The target is an ABM domain-containing protein: MLTRVVRMTFQEDKVEEFLENFHANKEKIRNFPGCHHLELWQDENFKNIFMTYSFWDDEAALNQYRDSELFKSVWAVTKPLFAEKPSAFSAKKMVELP

The starting nanobody, numbered sequentially along its chain: EVQLLESGGGEVQPGGSLRLSCAASGFTVSSNQMSWYRQAPGKQREWVSIILKDGSTSYAESVKGRFTISRDNAKNTLYLQMSSLRAEDTAVYYCARRVYETEDDEVWGGKIYWGQGTLVTVKP

Predicted structure:
Amino acid sequence: MLTRVVRMTFQEDKVEEFLENFHANKEKIRNFPGCHHLELWQDENFKNIFMTYSFWDDEAALNQYRDSELFKSVWAVTKPLFAEKPSAFSAKKMVELP
Amino acid sequence: EVQLLESGGGEVQPGGSLRLSCAASGFTVSSNQMSWYRQAPGKQREWVSIILKDGSTSYAESVKGRFTISRDNAKNTLYLQMSSLRAEDTAVYYCARRVYETEDDEVWGGKIYWGQGTLVTVKP
């Protein structure tokens, strides 16, 4: 199971447009083959900073998503909304406590 | 210069086997994510299999149990062993290398470098 985090910084006047786009596509992303979890986080201090937190079967499943028409279409409308280049990383969950 | 040269395609009867090869130059196969894709006439290119840097493998559901991806580090060559071939496996098969050079590539999935393709035809 691969944990994926993407951090995005939006132009302040584009936050609502991003949220509309995310809500329109969230179920499609969540139900993409190999996806097991999806959350959207907003930074507590900077309201134009968001993170997606997702679980994938493995890197191959993530790459199938990143190569998909769904990914291309979602990010074509999202990418122009950034104030800064986004960052991302993948991780393995080593420990989980109740 | 990076090159990917596929070979081993041809005509085969249903239930038959073929082994595809992808000779790589300009990089080390074992240090890269390597994949096979295929494109049937009139269809979009689809993913078939991947081998990761650590040697772990994954397969599309349609080929799982019938195809095996492997690599030979001494020959710098990627392989796809295909068995129990069916008519729906008829396609041009492409070797592919996914490259992550920048931090942006980690976000967007990087660049994919393609070979020229090799045709596999499973006769009716």
């Amino acid at each position: 199971m691969l944990t994926r985090v993407v951090r995005m910084t939006f132009q302040e006047d584009k936050v609502e447009e991003f949220l509309e786009n995310f809500h329109a596509n969230k179920e499609k992303i969540r139900n993409f083959p190999g996806c097991h979890h999806l959350e959207l986080w907003q930074d507590e201090n900077f309201k134009n900073i968001f993170m997606t937190y997702s679980f994938w079967d493995d890197e191959a499943a993530l790459n199938q998503y990143r190569d998909s028409e769904l990914f291309k279409s979602v990010w074509a409308v999202t990418k122009p909304l950034f104030a800064e280049k986004p960052s991302a990383f993948s991780a393995k969950k080593m420990v989980e406590l109740p | 210069e990076v090159q990917l040269l596929e070979s081993g395609g041809g005509e085969v009867q249903p239930g038959g086997s073929l082994r595809l090869s992808c000779a790589a130059s300009g990089f080390t196969v074992s240090s890269n994510q390597m994949s096979w894709y295929r494109q049937a006439p009139g269809k979009q290119r689809e993913w078939v299999s991947i081998i990761l840097k650590d040697g772990s493998t994954s397969y599309a559901e349609s080929v799982k149990g019938r195809f095996t991806i492997s690599r030979d580090n001494a020959k710098n060559t990627l392989y796809l062993q295909m068995s129990s071939l069916r008519a729906e496996d008829t396609a041009v098969y492409y070797c592919a290398r996914r490259v992550y050079e920048t931090e942006d590539d980690e976000v967007w999935g990087g660049k994919i470098y393609w070979g020229q393709g090799t045709l596999v035809t499973v006769k009716p």

Every structure and binding outcome here is computed rather than measured.

## Trial 1: Ile112Arg

Q: Is the Ile112Arg variant predicted to bind more weakly or more strongly than the current lead, the starting design?

A: More weakly, most likely. Ile112, in the binder's CDR3 loop, only grazes target Asp67. Arginine could in principle pair with that acid, but the variant has no reliable bound structure, so the contacts leave the loss unexplained. Isoleucine stays.

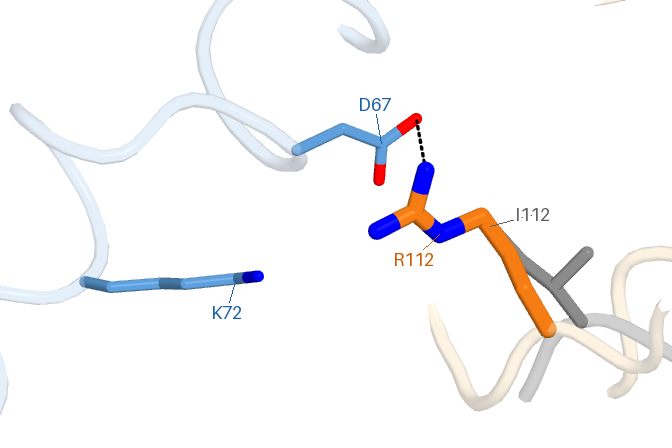
Ile112Arg with target Asp67 and Lys72, showing the old side chain in gray, the new one in orange and target residues in blue. Here and below, any dashes link polar atoms that lie close in one sampled model; the text goes by what most predictions agree on, which may be fewer bonds.

## Trial 2: Gly109Ala

Q: Is the Gly109Ala variant likely to gain or lose affinity?

A: It is predicted to lose affinity. Gly109 in CDR3 lightly touches target Arg66, and with alanine the binder's placement becomes uncertain. The loop may need a backbone shape that favors glycine, or lack room for a methyl group. Glycine is kept.

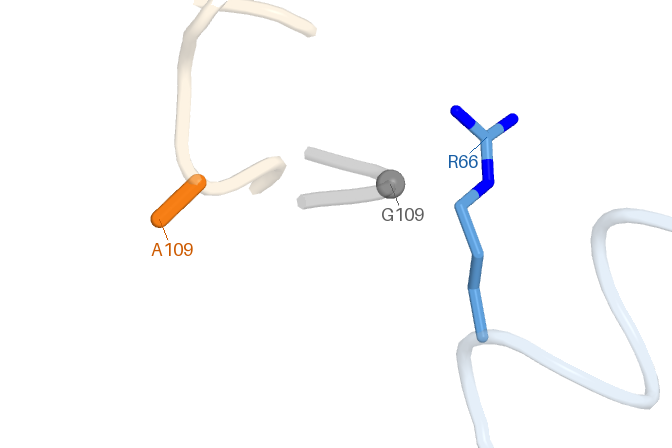
Gly109Ala laid onto the earlier design's pose, beside target Arg66.

## Trial 3: Leu52His

Q: Does Leu52His make this a better binder, as modelled?

A: No, it is predicted to make a worse one. Leu52 in CDR2 brushes target Glu59, while the histidine variant yields no convincing complex. A polar ring may fit less well than leucine, though so faint a contact explains little. The replacement is dropped.

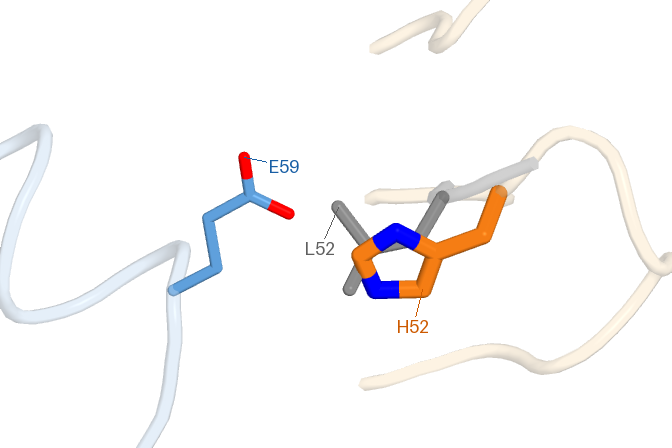
Leu52His beside target Glu59.

## Trial 4: Val107Lys and Ile112Asn

Q: Are Val107Lys and Ile112Asn together expected to harm binding?

A: Yes, they are likely harmful. In CDR3, Val107 rests against target Pro86, Ser87 and Ala88, and Ile112 skims target Asp67. The variant cannot be placed reliably. Burying a lysine's charge could be costly, but either replacement may be responsible, and neither is kept.

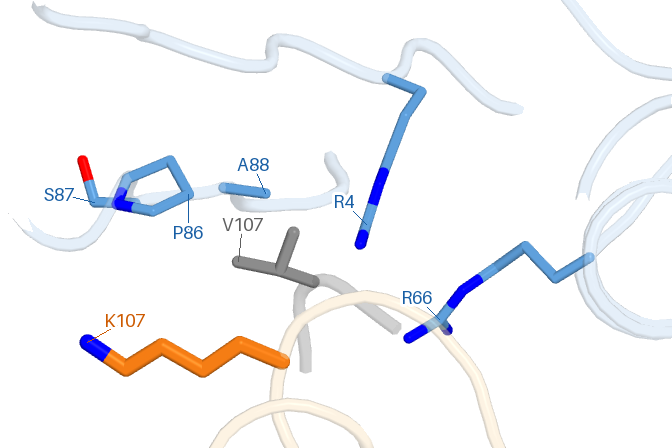
Val107Lys with target Arg4, Arg66, Pro86, Ser87 and Ala88.

## Trial 5: Ser31Glu and Gln33Tyr

Q: Is the variant with Ser31Glu and Gln33Tyr expected to be a stronger or weaker binder than the current lead?

A: Weaker, by prediction. In CDR1, Ser31 has no consistent target contact, whereas Gln33 hydrogen-bonds to Glu59 and Asn63 on a target helix. A bulky tyrosine might disrupt those bonds, but the new contacts are uncertain and the two effects cannot be separated. Both replacements are dropped.

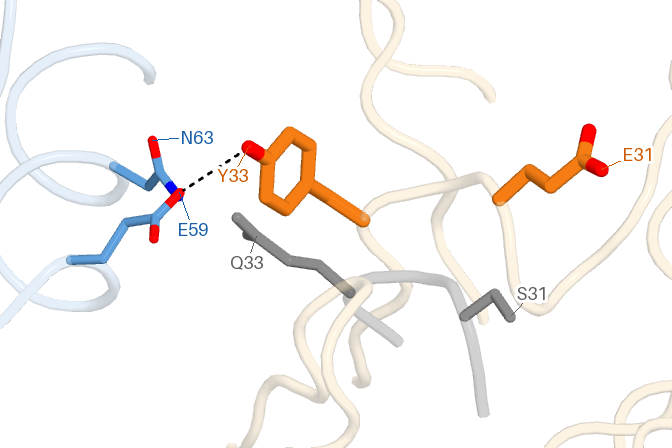
Gln33Tyr and Ser31Glu with target Glu59 and Asn63.

## Trial 6: Ser58Thr and Arg98His

Q: Would Ser58Thr with Arg98His weaken or strengthen predicted binding relative to the current lead?

A: Weaken it, most likely. Ser58 in CDR2 just reaches target Asp58 and Ala60. Arg98 in CDR3 lies against target Asn63 and forms a salt bridge with Asp67. Histidine, shorter and mostly uncharged, probably cannot keep that bridge, although no dependable structure emerges and threonine may contribute. The current lead stands.

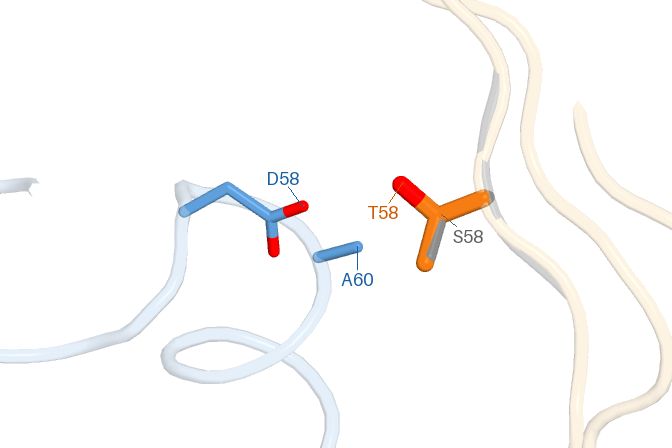
Ser58Thr laid onto the earlier design's pose, with target Asp58 and Ala60.

## Trial 7: Arg98Asn and Gly109Ala

Q: Is affinity expected to rise or fall with Arg98Asn and Gly109Ala?

A: It is likely to fall. Asparagine removes the CDR3 charge that pairs with target Asp67, and the binding geometry becomes unclear. Gly109Ala, near target Arg66, is already unfavorable alone, so this says little about position 98 itself. Neither is carried forward.

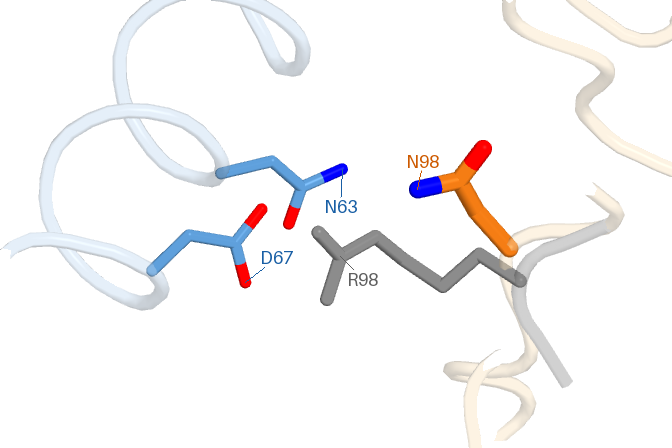
Arg98Asn laid onto the earlier design's pose, with target Asn63 and Asp67.

## Trial 8: Gln33Asp and Val107Tyr

Q: Do Gln33Asp and Val107Tyr improve the binder?

A: No, predicted binding is worse. Aspartate puts a negative charge where CDR1's Gln33 bonds to target Glu59 and Asn63, possibly repelling the glutamate. Tyrosine may crowd the spot that CDR3's Val107 fills against target Pro86, Ser87 and Ala88. Without a trustworthy complex, both ideas remain guesses. The pair is dropped.

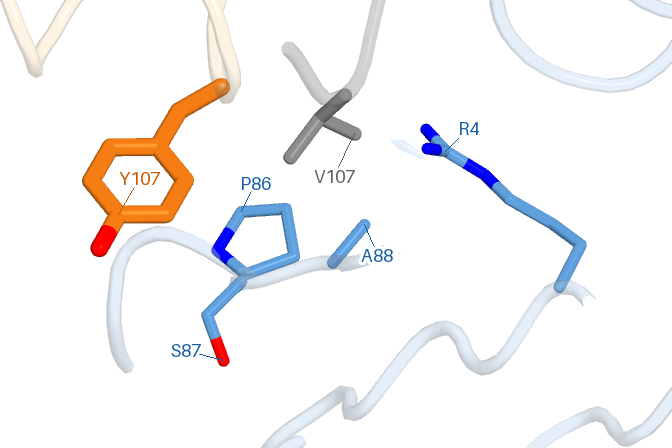
Val107Tyr laid onto the earlier design's pose, with target Arg4, Pro86, Ser87 and Ala88.

## Trial 9: Glu106Asn

Q: Is Glu106Asn expected to harm binding?

A: No, it is likely neutral. Glu106 in CDR3 makes backbone hydrogen bonds to target Arg4 and Arg66, plus a salt bridge with Arg4. Asparagine keeps the backbone bonds and trades the bridge for a hydrogen bond to the backbone of target Ala88. The charge therefore seems replaceable, but with no gain, the current lead keeps Glu106.

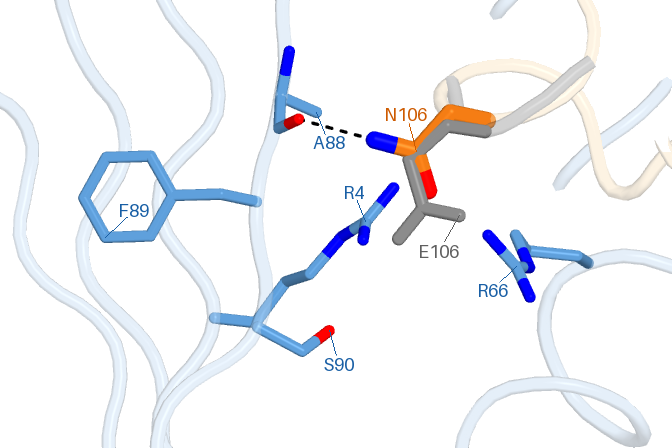
Glu106Asn with target Arg4, Arg66, Ala88, Phe89 and Ser90.

## Trial 10: Tyr100Ile and Asp105Lys

Q: Is the variant with Tyr100Ile and Asp105Lys modelled as stronger or weaker than the current lead?

A: It is expected to be weaker. In CDR3, Tyr100 hydrogen-bonds to target Arg66, which Asp105 also grazes. Isoleucine's side chain cannot make that bond, and lysine might repel the arginine. Either could matter, and the variant's placement is unresolved. Neither is kept.

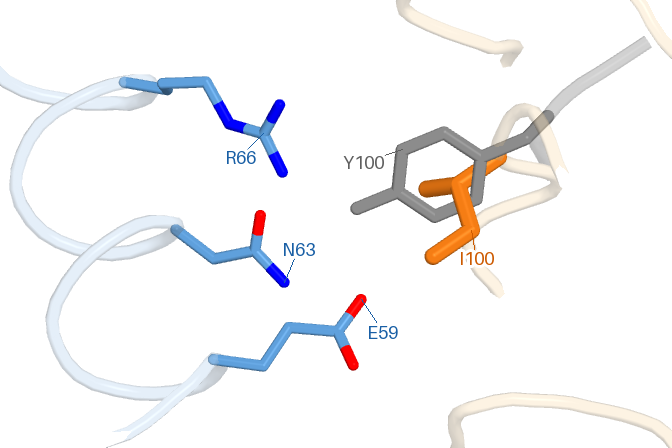
Tyr100Ile laid onto the earlier design's pose, with target Glu59, Asn63 and Arg66.

## Trial 11: Leu52Tyr and Arg98Leu

Q: Would the variant with Leu52Tyr and Arg98Leu be expected to bind more weakly or more strongly than the current lead?

A: More weakly, most likely. Leucine at CDR3 position 98 cannot form the salt bridge with target Asp67, and tyrosine adds bulk to CDR2 near target Glu59. No clear binding arrangement emerges. Every variant lacking Arg98 fares worse, which suggests the bridge matters, though each carries a second replacement. The starting design remains the current lead.

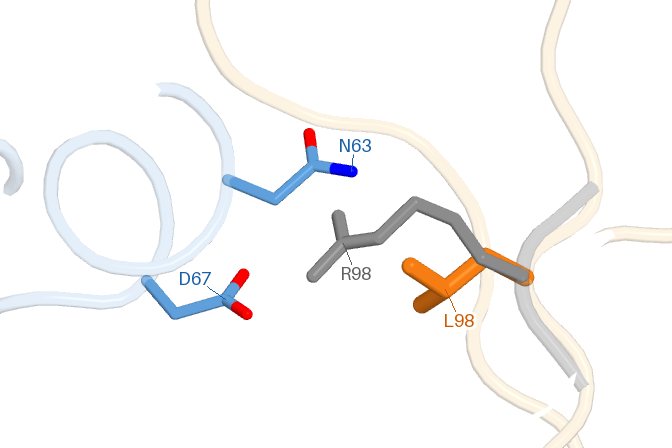
Arg98Leu laid onto the earlier design's pose, with target Asn63 and Asp67.

## Trial 12: Asp104Glu and Trp108Asp

Q: Is the variant with Asp104Glu and Trp108Asp likely to gain or lose affinity?

A: It is predicted to gain a great deal. In CDR3, Asp104 only brushes target Lys85, while the longer Glu104 reaches target Lys79 in a salt bridge. Trp108 lies against target Phe71, Trp75, Lys79 and Phe82, of which Asp108 retains Phe71 and Trp75. Binder Val107 also gains a backbone hydrogen bond to target Arg4.

Aspartate is an unlikely match for an aromatic patch, so the gain may come from Glu104 or a resettled loop, but this trial isolates neither. The variant becomes the current lead.

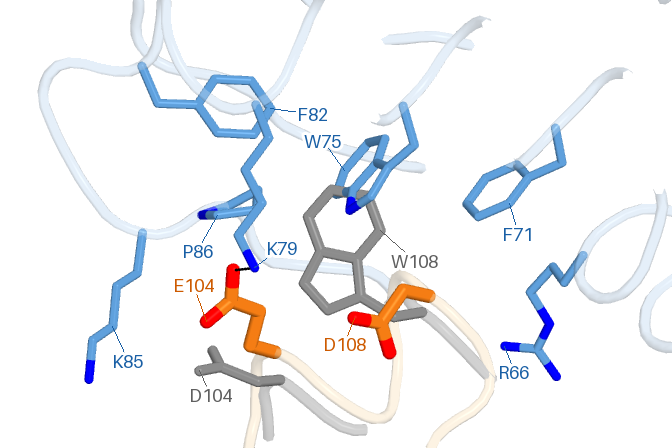
Trp108Asp and Asp104Glu with target residues including Phe71, Trp75, Lys79, Phe82 and Lys85.

## Trial 13: Glu106Leu and Asp108Trp

Q: Do Glu106Leu and Asp108Trp make this a better binder, as modelled?

A: Yes, they are predicted to. In CDR3, Leu106 gives up the salt bridge with target Arg4, keeps the backbone bonds to Arg4 and Arg66, and settles against target Ala88. Tryptophan at 108 extends the contact beyond target Phe71 and Trp75 to Lys79, Phe82 and Pro86. Both plausibly bury more nonpolar surface, though their shares are unknown. They join Glu104 in the current lead.

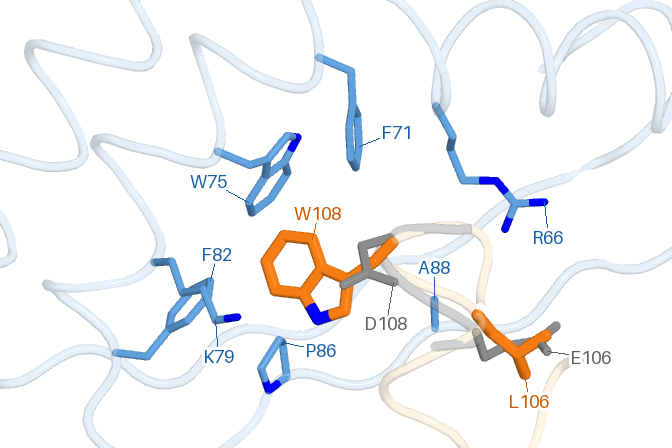
Asp108Trp and Glu106Leu with target Arg66, Phe71, Trp75, Lys79, Phe82, Pro86 and Ala88.

## Trial 14: Glu104Asp and Trp108Phe

Q: Are Glu104Asp and Trp108Phe expected to harm binding?

A: Yes, they are likely harmful. In the current lead, CDR3's Glu104 now rests on target Lys85 and Pro86 without the Lys79 salt bridge, and aspartate does the same. Phe108 keeps most of tryptophan's contacts but misses target Phe82, and binder Leu106 loses touch with target Ala88. The smaller side chains may together seat the loop less snugly. Both replacements are dropped.

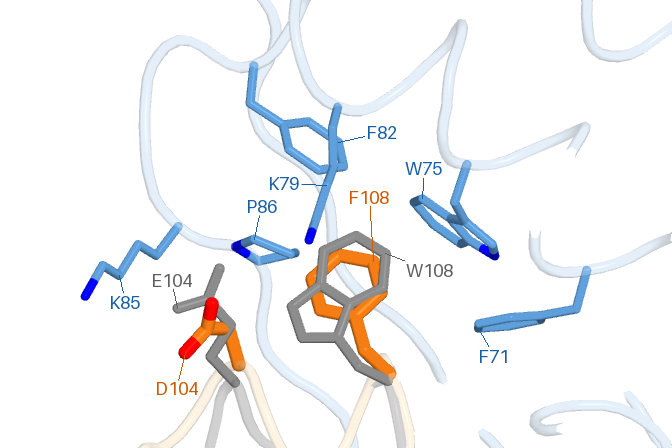
Trp108Phe and Glu104Asp with target Phe71, Trp75, Lys79, Phe82, Lys85 and Pro86.

## Trial 15: Leu106Phe and Val107Met

Q: Is the variant with Leu106Phe and Val107Met predicted to be a stronger or weaker binder than the current lead?

A: Weaker, as modelled. Both CDR3 positions keep their backbone bonds, but Phe106 loses leucine's contact with target Ala88. Met107 touches target Val6, Pro86 and Ala88, as valine does, but trades Ser87 for Trp75. Binder Glu104 also parts from target Pro86. The added bulk may shift the loop, and neither replacement is kept.

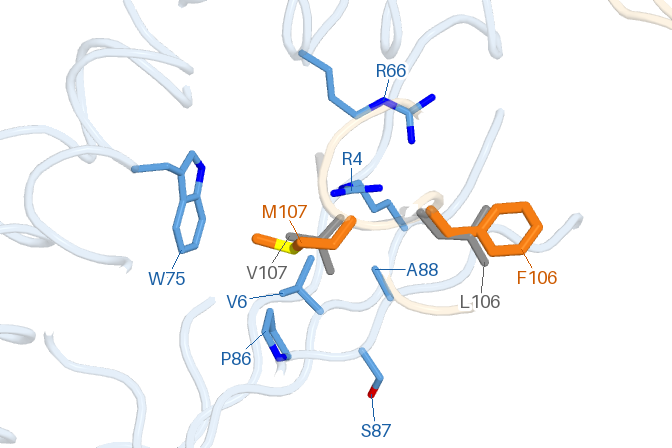
Val107Met and Leu106Phe with target Arg4, Val6, Arg66, Trp75, Pro86, Ser87 and Ala88.

## Trial 16: Ile50Leu

Q: Is the Ile50Leu variant predicted to bind more weakly or more strongly than the current lead?

A: More strongly, most likely. Ile50 in CDR2 makes only glancing contact with target Ala60 and Asn63, whereas leucine packs against Glu59 and Ala60. The side chains are the same size, so moving the branch point outward probably gives a better fit to the target helix. Leucine is kept.

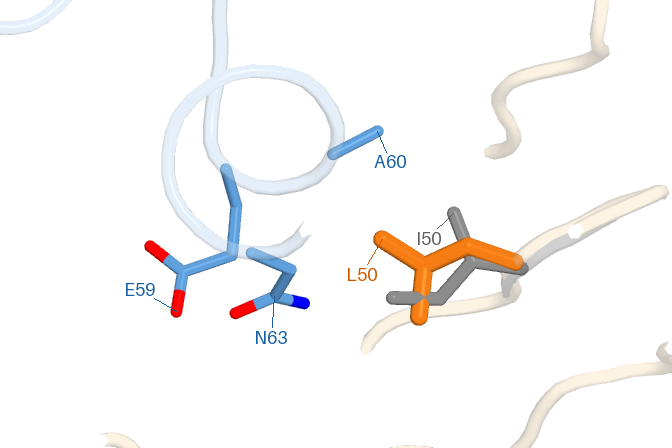
Ile50Leu with target Glu59, Ala60 and Asn63.

## What the predictions favor

The best design carries Ile50Leu, Asp104Glu and Glu106Leu. Its modelled interface is confident, and it is predicted to bind far better than the start.

Its sequence is: EVQLLESGGGEVQPGGSLRLSCAASGFTVSSNQMSWYRQAPGKQREWVSLILKDGSTSYAESVKGRFTISRDNAKNTLYLQMSSLRAEDTAVYYCARRVYETEEDLVWGGKIYWGQGTLVTVKP

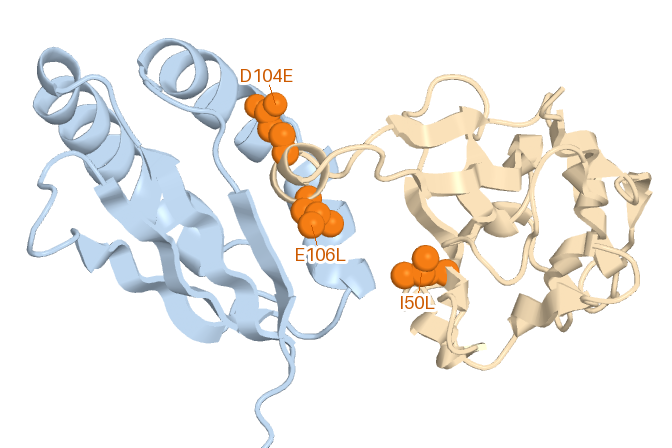
The whole final complex, with the target in pale blue, the binder in pale orange and side chains that differ from the start as orange spheres.

The predictions favor a nonpolar stretch in CDR3. Binder Leu106 and Val107 lie against the target strand around Ala88, with backbone bonds holding this segment to target Arg4 and Arg66. Binder Trp108 covers the target's aromatic patch of Phe71, Trp75 and Phe82, although one much improved variant has aspartate there. Glutamate at binder position 104 appears in every improved design, but is never tested alone.

Along the target helix from Glu59 to Asp67, the favored design supplies polar partners: Gln33 for target Glu59 and Asn63, Arg98 for Asp67, and Tyr100 for Glu59 and Arg66. Binder Ser58 hydrogen-bonds to nearby target Asp58, while the binder's framework Trp47 and CDR2 Leu50 and Leu52 provide packing.

Single replacements argue against histidine at binder position 52, alanine at 109 and arginine at 112. Paired replacements caution, less directly, against removing Gln33, Arg98 or Tyr100, putting lysine or tyrosine at 107, enlarging 106 and 107 together, or shrinking 104 and 108 together.